A lone phenylalanine sits on a strand of the target, beside a helix studded with arginines. This site belongs to a methyltransferase family protein from Cyanobacteriota, and the binder is a 63-residue minibinder. All structures and outcomes here come from computational prediction, and real binding may differ.

Target sequence: MSAFPLQVVGAFGRHAADYEGQAGLQRGIAWRLARLCRDLPAPPPGAPRADLGAGSGLLSRALLHHCPGLAGRPLLQLDLCPELLARNPLATAGPEPLVWDLNGGLPAALEPAGLLVSSFALQWLEAPAQELERWGRALAPGGWLALAVPVRGSFPQWHQAAAAAGVPCTALELPDADELIGALDRAGLATTLQQRLRFSRPAGNGLATLRRLRDLGAGSSRTAPLSPAQLRRLLRHWPCGAAISWDVLLLVGRRIA

Starting binder: MTLIVLVRMPDGEIWILEIEATNRDEVRRLLSDFDDDLRLDSDGTVTYKSDDDDIQVLAARVR

Computed backbone of the complex, before any changes:
Amino acid sequence: MSAFPLQVVGAFGRHAADYEGQAGLQRGIAWRLARLCRDLPAPPPGAPRADLGAGSGLLSRALLHHCPGLAGRPLLQLDLCPELLARNPLATAGPEPLVWDLNGGLPAALEPAGLLVSSFALQWLEAPAQELERWGRALAPGGWLALAVPVRGSFPQWHQAAAAAGVPCTALELPDADELIGALDRAGLATTLQQRLRFSRPAGNGLATLRRLRDLGAGSSRTAPLSPAQLRRLLRHWPCGAAISWDVLLLVGRRIA
Amino acid sequence: MTLIVLVRMPDGEIWILEIEATNRDEVRRLLSDFDDDLRLDSDGTVTYKSDDDDIQVLAARVR
């Protein structure tokens, strides 16, 4: 396992107790994605179903709420962070969850899959578009995939502040939306939903923004940390009262035959 | 064009959501994804509707 997945798991693990209280965006996006899936046909009977990067189960719970056709068969909960899975009601009351590094692909037992869902997990992988294509290729005929993921274009306020301060931007590099859309096409899926949404909130200041990401467990970056002097410059150039914005891609694809 | 929506998230936080749309028919469909009863009037004002389990639309407009 490379060093970055271990860093990410460590950060989420240290903050797992606080995750649900800090994950309002993730909860709202999971509910919207699930609502948009409410009229999709049931996945093929007998084919496995999984939540990839399930964490505390926000997407799976939203799907069970909005999509009654999914009731009666559990979604297998996969995440690399055992501390988040320990706080996942579907993992603790249902079938045994799987601690799994998705950088190595899917567990063989999931192929061919009837349903693969993922929210705010794919951006952490080393090759998001390549893995998404693999997930699509893993679907059985009649199976579908539902995805919510932050994409390039997020945090324009952070990038602008870093540029103005003359320091590197340490925000996680996010996947390109067009590459992910292309991955569904390359996997042979029919794309039935494609929405790009920008969620913005008042952030107060840069320090509050960075602390909120840390407290969520989502502060990991492949970029070296700023020195204290660089951080002070970043924060001075962070516009007072600026919003913080996330660009989120919602995709649903289906394997027809 | 851009549909701009002021929303309350399930945890109570207020966010601004922006969704790209190609025409006003698409805007009407995007609003119906939140609530079938939402209407965008000529000045972009909507009647507030609340769904306790979902993202709640507080206001909307088209830019």

The phenylalanine is the target's Phe199, and the binder's second strand pairs with the strand carrying it. Each variant is compared with the incumbent, the best design so far.

Is the predicted effect of M9L+E13W+W15E on affinity positive, negative, or null?

Result: Strongly negative. No reliable pose emerges. Previously, binder Met9 and Trp15 both lay against the target's Leu25 and Phe199, and binder Glu13 formed a salt bridge with target Arg212. Putting a charge on that hydrophobic patch is a plausible cause, though the mutations cannot be judged separately.

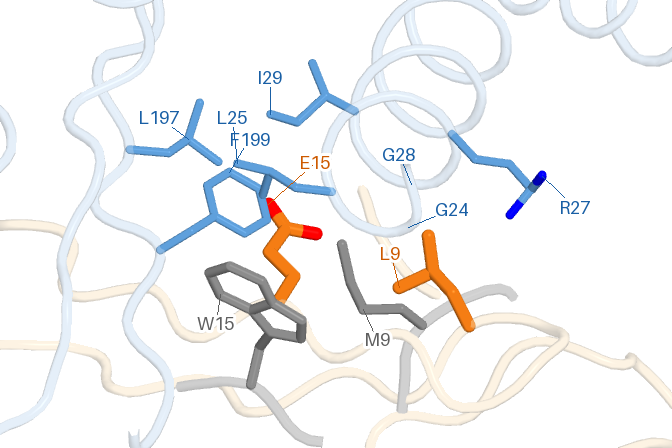
W15E and M9L laid onto the earlier pose near target Leu25 and Phe199, with old side chains gray, new ones orange and target residues blue. Here and below, any dashes link polar atoms that lie close in one sampled model; only those that persist from model to model count as bonds in the text.

How does D33R+I55R fare in the model against the incumbent?

Result: It fares far worse. Binder position 33, in the helix, loses its salt bridge to target Arg32 and its backbone hydrogen bond to Arg35, keeping only Leu36. Binder loop position 55 leaves target Gly28, and binder Glu13 loses its salt bridge. The arginine-rich surface probably repels the added positive charges.

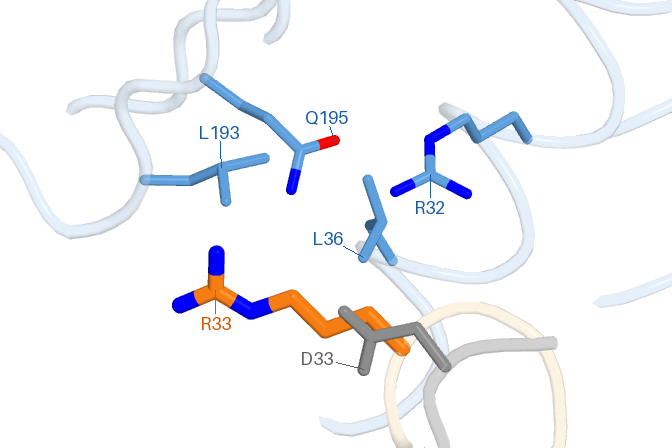
D33R beside target Arg32, Leu36 and Gln195.

Say we engineer I19Q into the binder. Gain, loss, or no real change in predicted binding?

Result: Gain. Binder Ile19, on the second strand, only rested against target Leu197. Glutamine keeps that contact and adds hydrogen bonds to target Arg32 and Gln195, so its amide appears to suit this polar border. The variant becomes the incumbent.

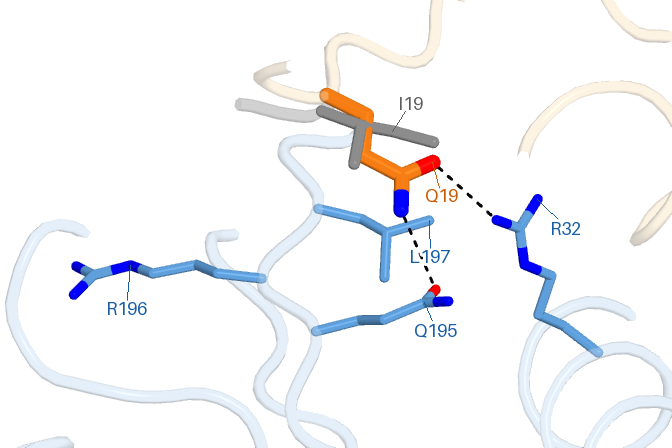
I19Q among target Arg32, Gln195 and Leu197.

If you try D54E, what would you expect for binding?

Result: Essentially no predicted change. The longer acid in this binder loop still touches target Trp31 and now forms a salt bridge with Arg27. An exposed ion pair may earn little in competition with water. Binder Asp54 stays.

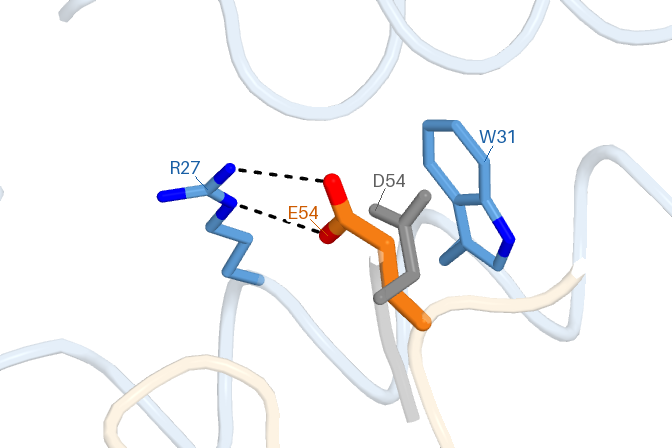
D54E with target Arg27 and Trp31.

Does P10R+F34V compromise predicted binding relative to the incumbent?

Result: Yes, severely. The model finds no convincing placement for the binder. Its loop residue Pro10 had nestled against target Arg27 and Gly28, and its helix residue Phe34 against target Arg32. Charge repulsion at the first position or loss of the aromatic ring at the second could be responsible.

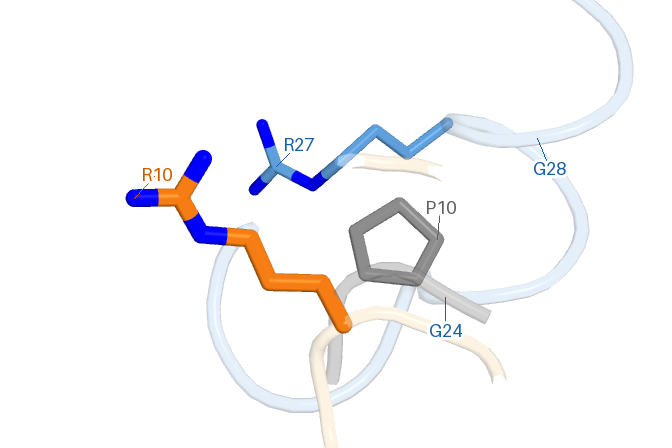
P10R near target Gly24, Arg27 and Gly28.

Is modelled binding diminished in the E18V variant?

Result: Yes, greatly. Binder position 18 keeps its backbone hydrogen bond with target Arg198, so the contacts do not explain the drop. Glutamate may offer a general attraction to the nearby positive charge that valine cannot.

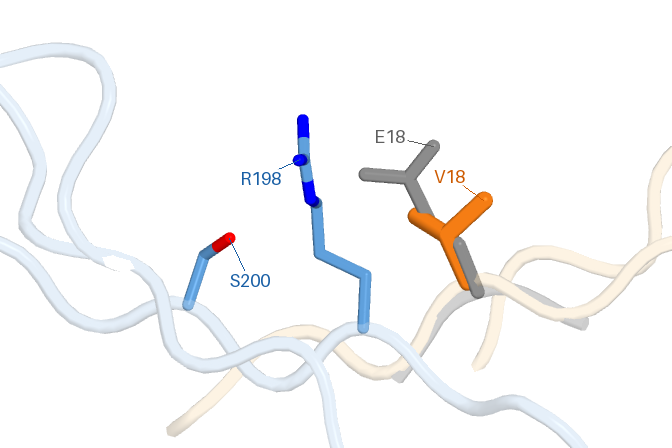
E18V opposite target Arg198 and Ser200.

Is the computed effect of I14T+L17A positive, negative, or null?

Result: About null. On the binder's second strand, Thr14 only grazes target Arg201 and Pro202, where isoleucine made a backbone hydrogen bond and a packing contact, respectively. Binder Ala17 keeps target Phe199 but loses Leu197, and binder Gln19 lets go of target Gln195. New contacts from binder Asp53 to target Trp31 and binder Asp54 to target Arg35 may compensate. The incumbent stays.

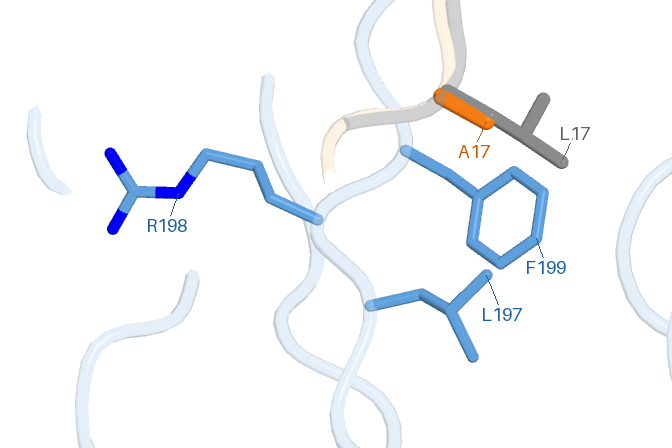
L17A facing target Leu197 and Phe199.

How is E13W+I14E predicted to fare?

Result: It fares worse. Binder position 13 trades its salt bridge with target Arg212 for packing against Arg201, while binder Glu14 scarcely reaches target Arg201 and Pro202. Since similar losses at position 14 were tolerated in I14T+L17A, the missing salt bridge is a reasonable suspect, though not an isolated one.

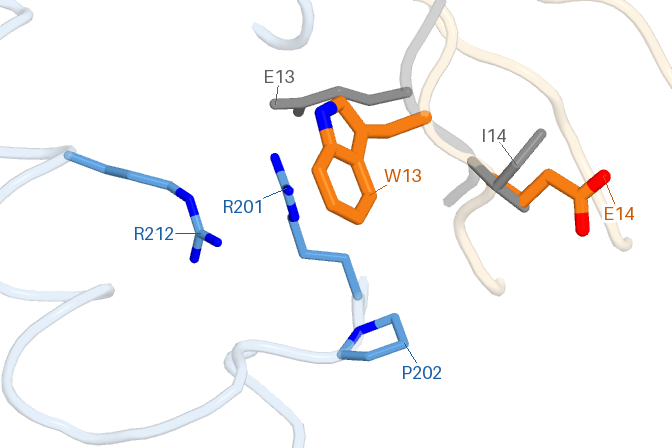
E13W and I14E near target Arg201, Pro202 and Arg212.

Suppose the binder carries E18I. Does the model give a gain, a loss, or no real change?

Result: A large loss. The backbone pairing with target Arg198 again survives. Binder Gln19 loses its hydrogen bond to target Gln195, while binder Asp11 gains one to the backbone of target Gly24. Isoleucine and valine both favor strands, so the likelier problem is the missing acid.

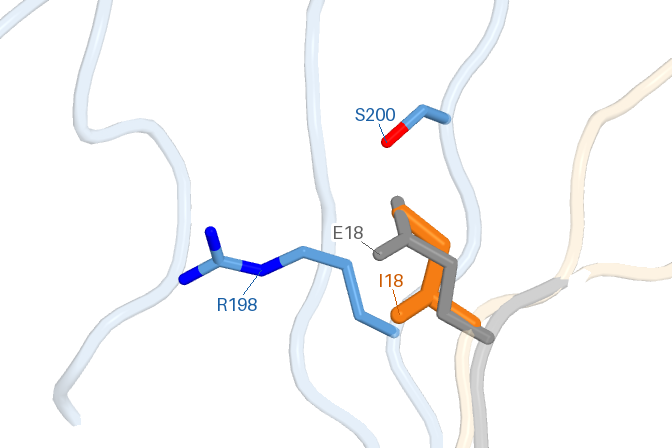
E18I across from target Arg198 and Ser200.

What would you anticipate for binding with L17V+D52N?

Result: A predicted improvement. Binder Val17 covers target Leu197 and Phe199 as leucine did. In a binder loop, Asn52 brushes target His65 and His66, where aspartate had no lasting contact, and binder Asp33 loses its salt bridge to target Arg32. These contacts leave the gain unexplained, although valine's preference for strands could help. Both mutations join the incumbent.

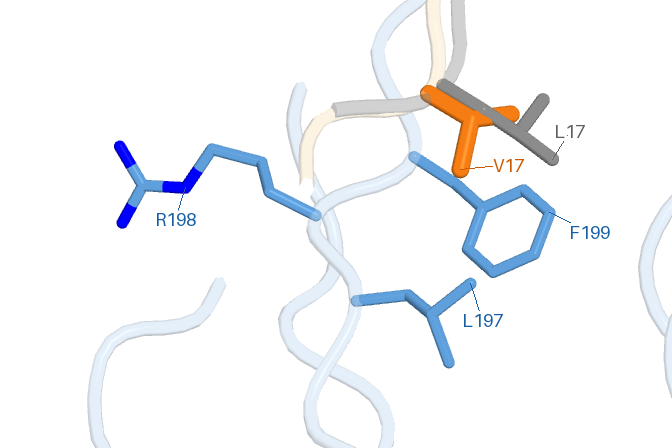
L17V against target Leu197 and Phe199.

Does D33Q compromise binding in the model?

Result: Yes, it does. Binder Gln33 keeps target Leu36 and Gln195 and hydrogen-bonds to Arg32, but its backbone bond to Arg35 disappears. Binder Ser32 and Asp36 also lose their links to that arginine. The short, charged aspartate seems to hold this stretch in place better.

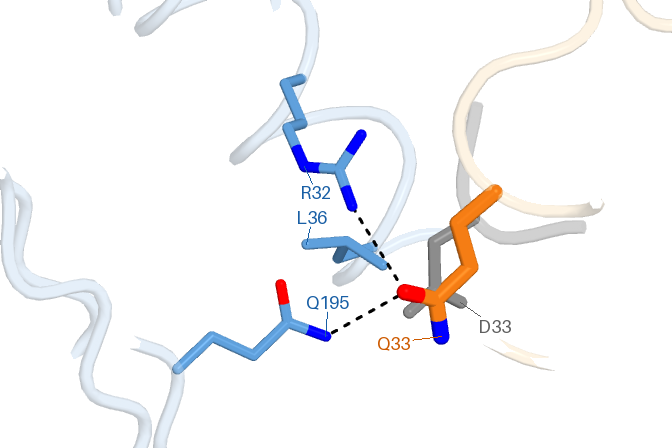
D33Q beside target Arg32, Leu36 and Gln195.

Is predicted binding diminished in D33Q+D36E+T47V?

Result: Yes, diminished. Binder positions 32 and 33 again lose their backbone bonds to target Arg35. In the following binder loop, Glu36 pairs only with target Arg38, whereas aspartate also engaged Arg35. Binder position 47 has no persistent target contact either way. D33Q could account for the decline, and its companions do not rescue it.

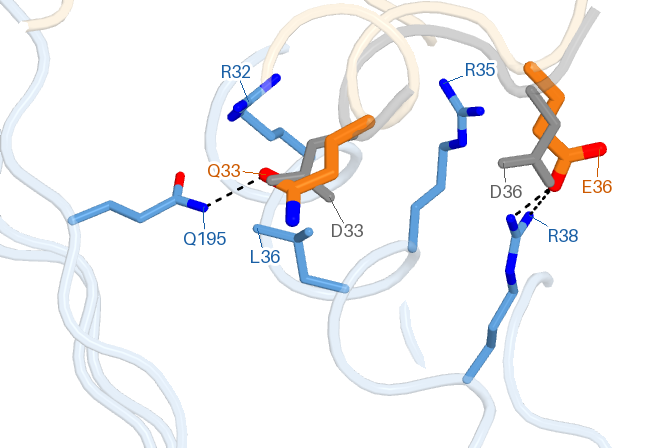
D33Q and D36E near target Arg32, Arg35 and Arg38.

Is the expected effect of E18A+D33Y+N52D on affinity positive, negative, or null?

Result: Strongly negative. Binder Ala18 retains the backbone bond with target Arg198. Binder Tyr33 keeps target Arg35 and Leu36 but leans on Gln195 instead of hydrogen-bonding to it, and binder Asp52 loses the faint histidine contacts. Removing the acids at 18 and 33 fits the earlier declines, but the blame cannot be divided.

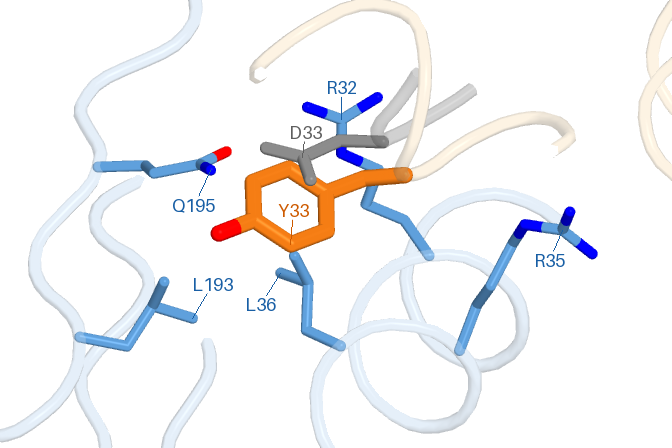
D33Y among target Arg35, Leu36 and Gln195.

How does D33Q+R61E compare with the incumbent in the prediction?

Result: It fares far worse. Once more, binder positions 32 and 33 release target Arg35. Position 61, on the binder's third strand, makes no stable target contact before or after. The drop exceeds that of D33Q alone, which suggests an added cost from R61E, perhaps within the binder's own fold.

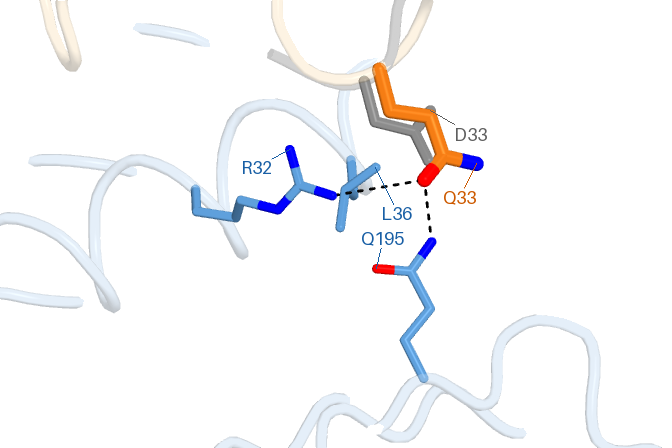
D33Q with target Arg32, Leu36 and Gln195.

Say we engineer P10S+R39E+I55M. Gain, loss, or no real change in computed binding?

Result: Gain. Binder Ser10 exchanges proline's packing for a hydrogen bond to target Arg27. Binder Met55 reaches beyond target Gly28 to Trp31 and Phe199, as a long, flexible, nonpolar chain can. Binder Glu39, in a loop, has no steady partner but may complement the site's positive charge. Binder Asp33 regains its salt bridge to target Arg32, while binder Phe34 loses its backbone bond to target Arg35. The mutations share the credit and are all kept.

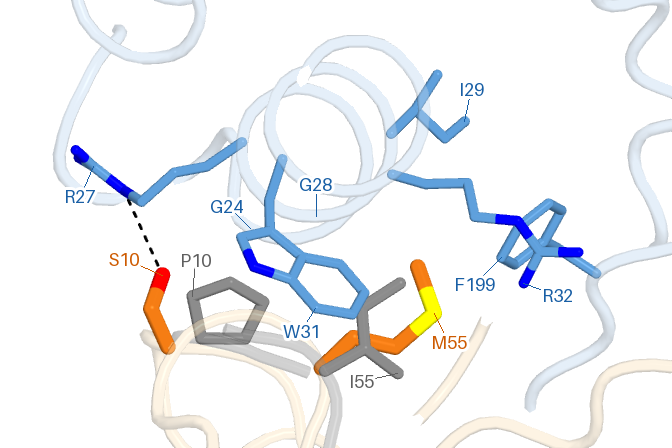
I55M and P10S near target Arg27, Gly28, Trp31 and Phe199.

The best design overall carries P10S+L17V+I19Q+R39E+D52N+I55M. It has a confidently modelled interface and is predicted to bind far better than the starting binder.

Final binder: MTLIVLVRMSDGEIWIVEQEATNRDEVRRLLSDFDDDLELDSDGTVTYKSDNDDMQVLAARVR

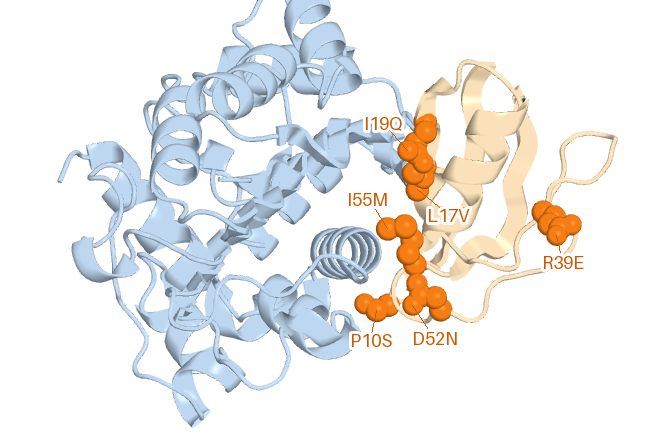
The final complex, with the target pale blue, the binder pale orange and side chains that differ from the start as orange spheres.

What does this target want from a binder?

The predictions favor a strand that pairs through binder positions 16 and 18 with target Ser200 and Arg198. They also favor nonpolar side chains around target Leu25, Leu197, Phe199 and Trp31, supplied here by binder Met9, Trp15, Val17 and Met55. Position 17 appears to tolerate smaller residues.

At the polar rim, the best design uses binder Gln19 to hydrogen-bond with target Arg32, and binder Ser10 with target Arg27. Binder Phe34 lies against target Arg32. Acids face the arginines: binder Glu13 near target Arg201 and Arg212, binder Glu18 opposite target Arg198, and binder Asp33 and Asp36 along target Arg32, Arg35 and Arg38. Glutamine at 19, glutamate at 18 and aspartate at 33 have the clearest support, because single mutations test them.

The predictions discourage replacing the acids at 18 and 33 or loosening the hold on target Arg35. Less certainly, they argue against adding arginines toward the target's helix or putting a charge in place of binder Trp15.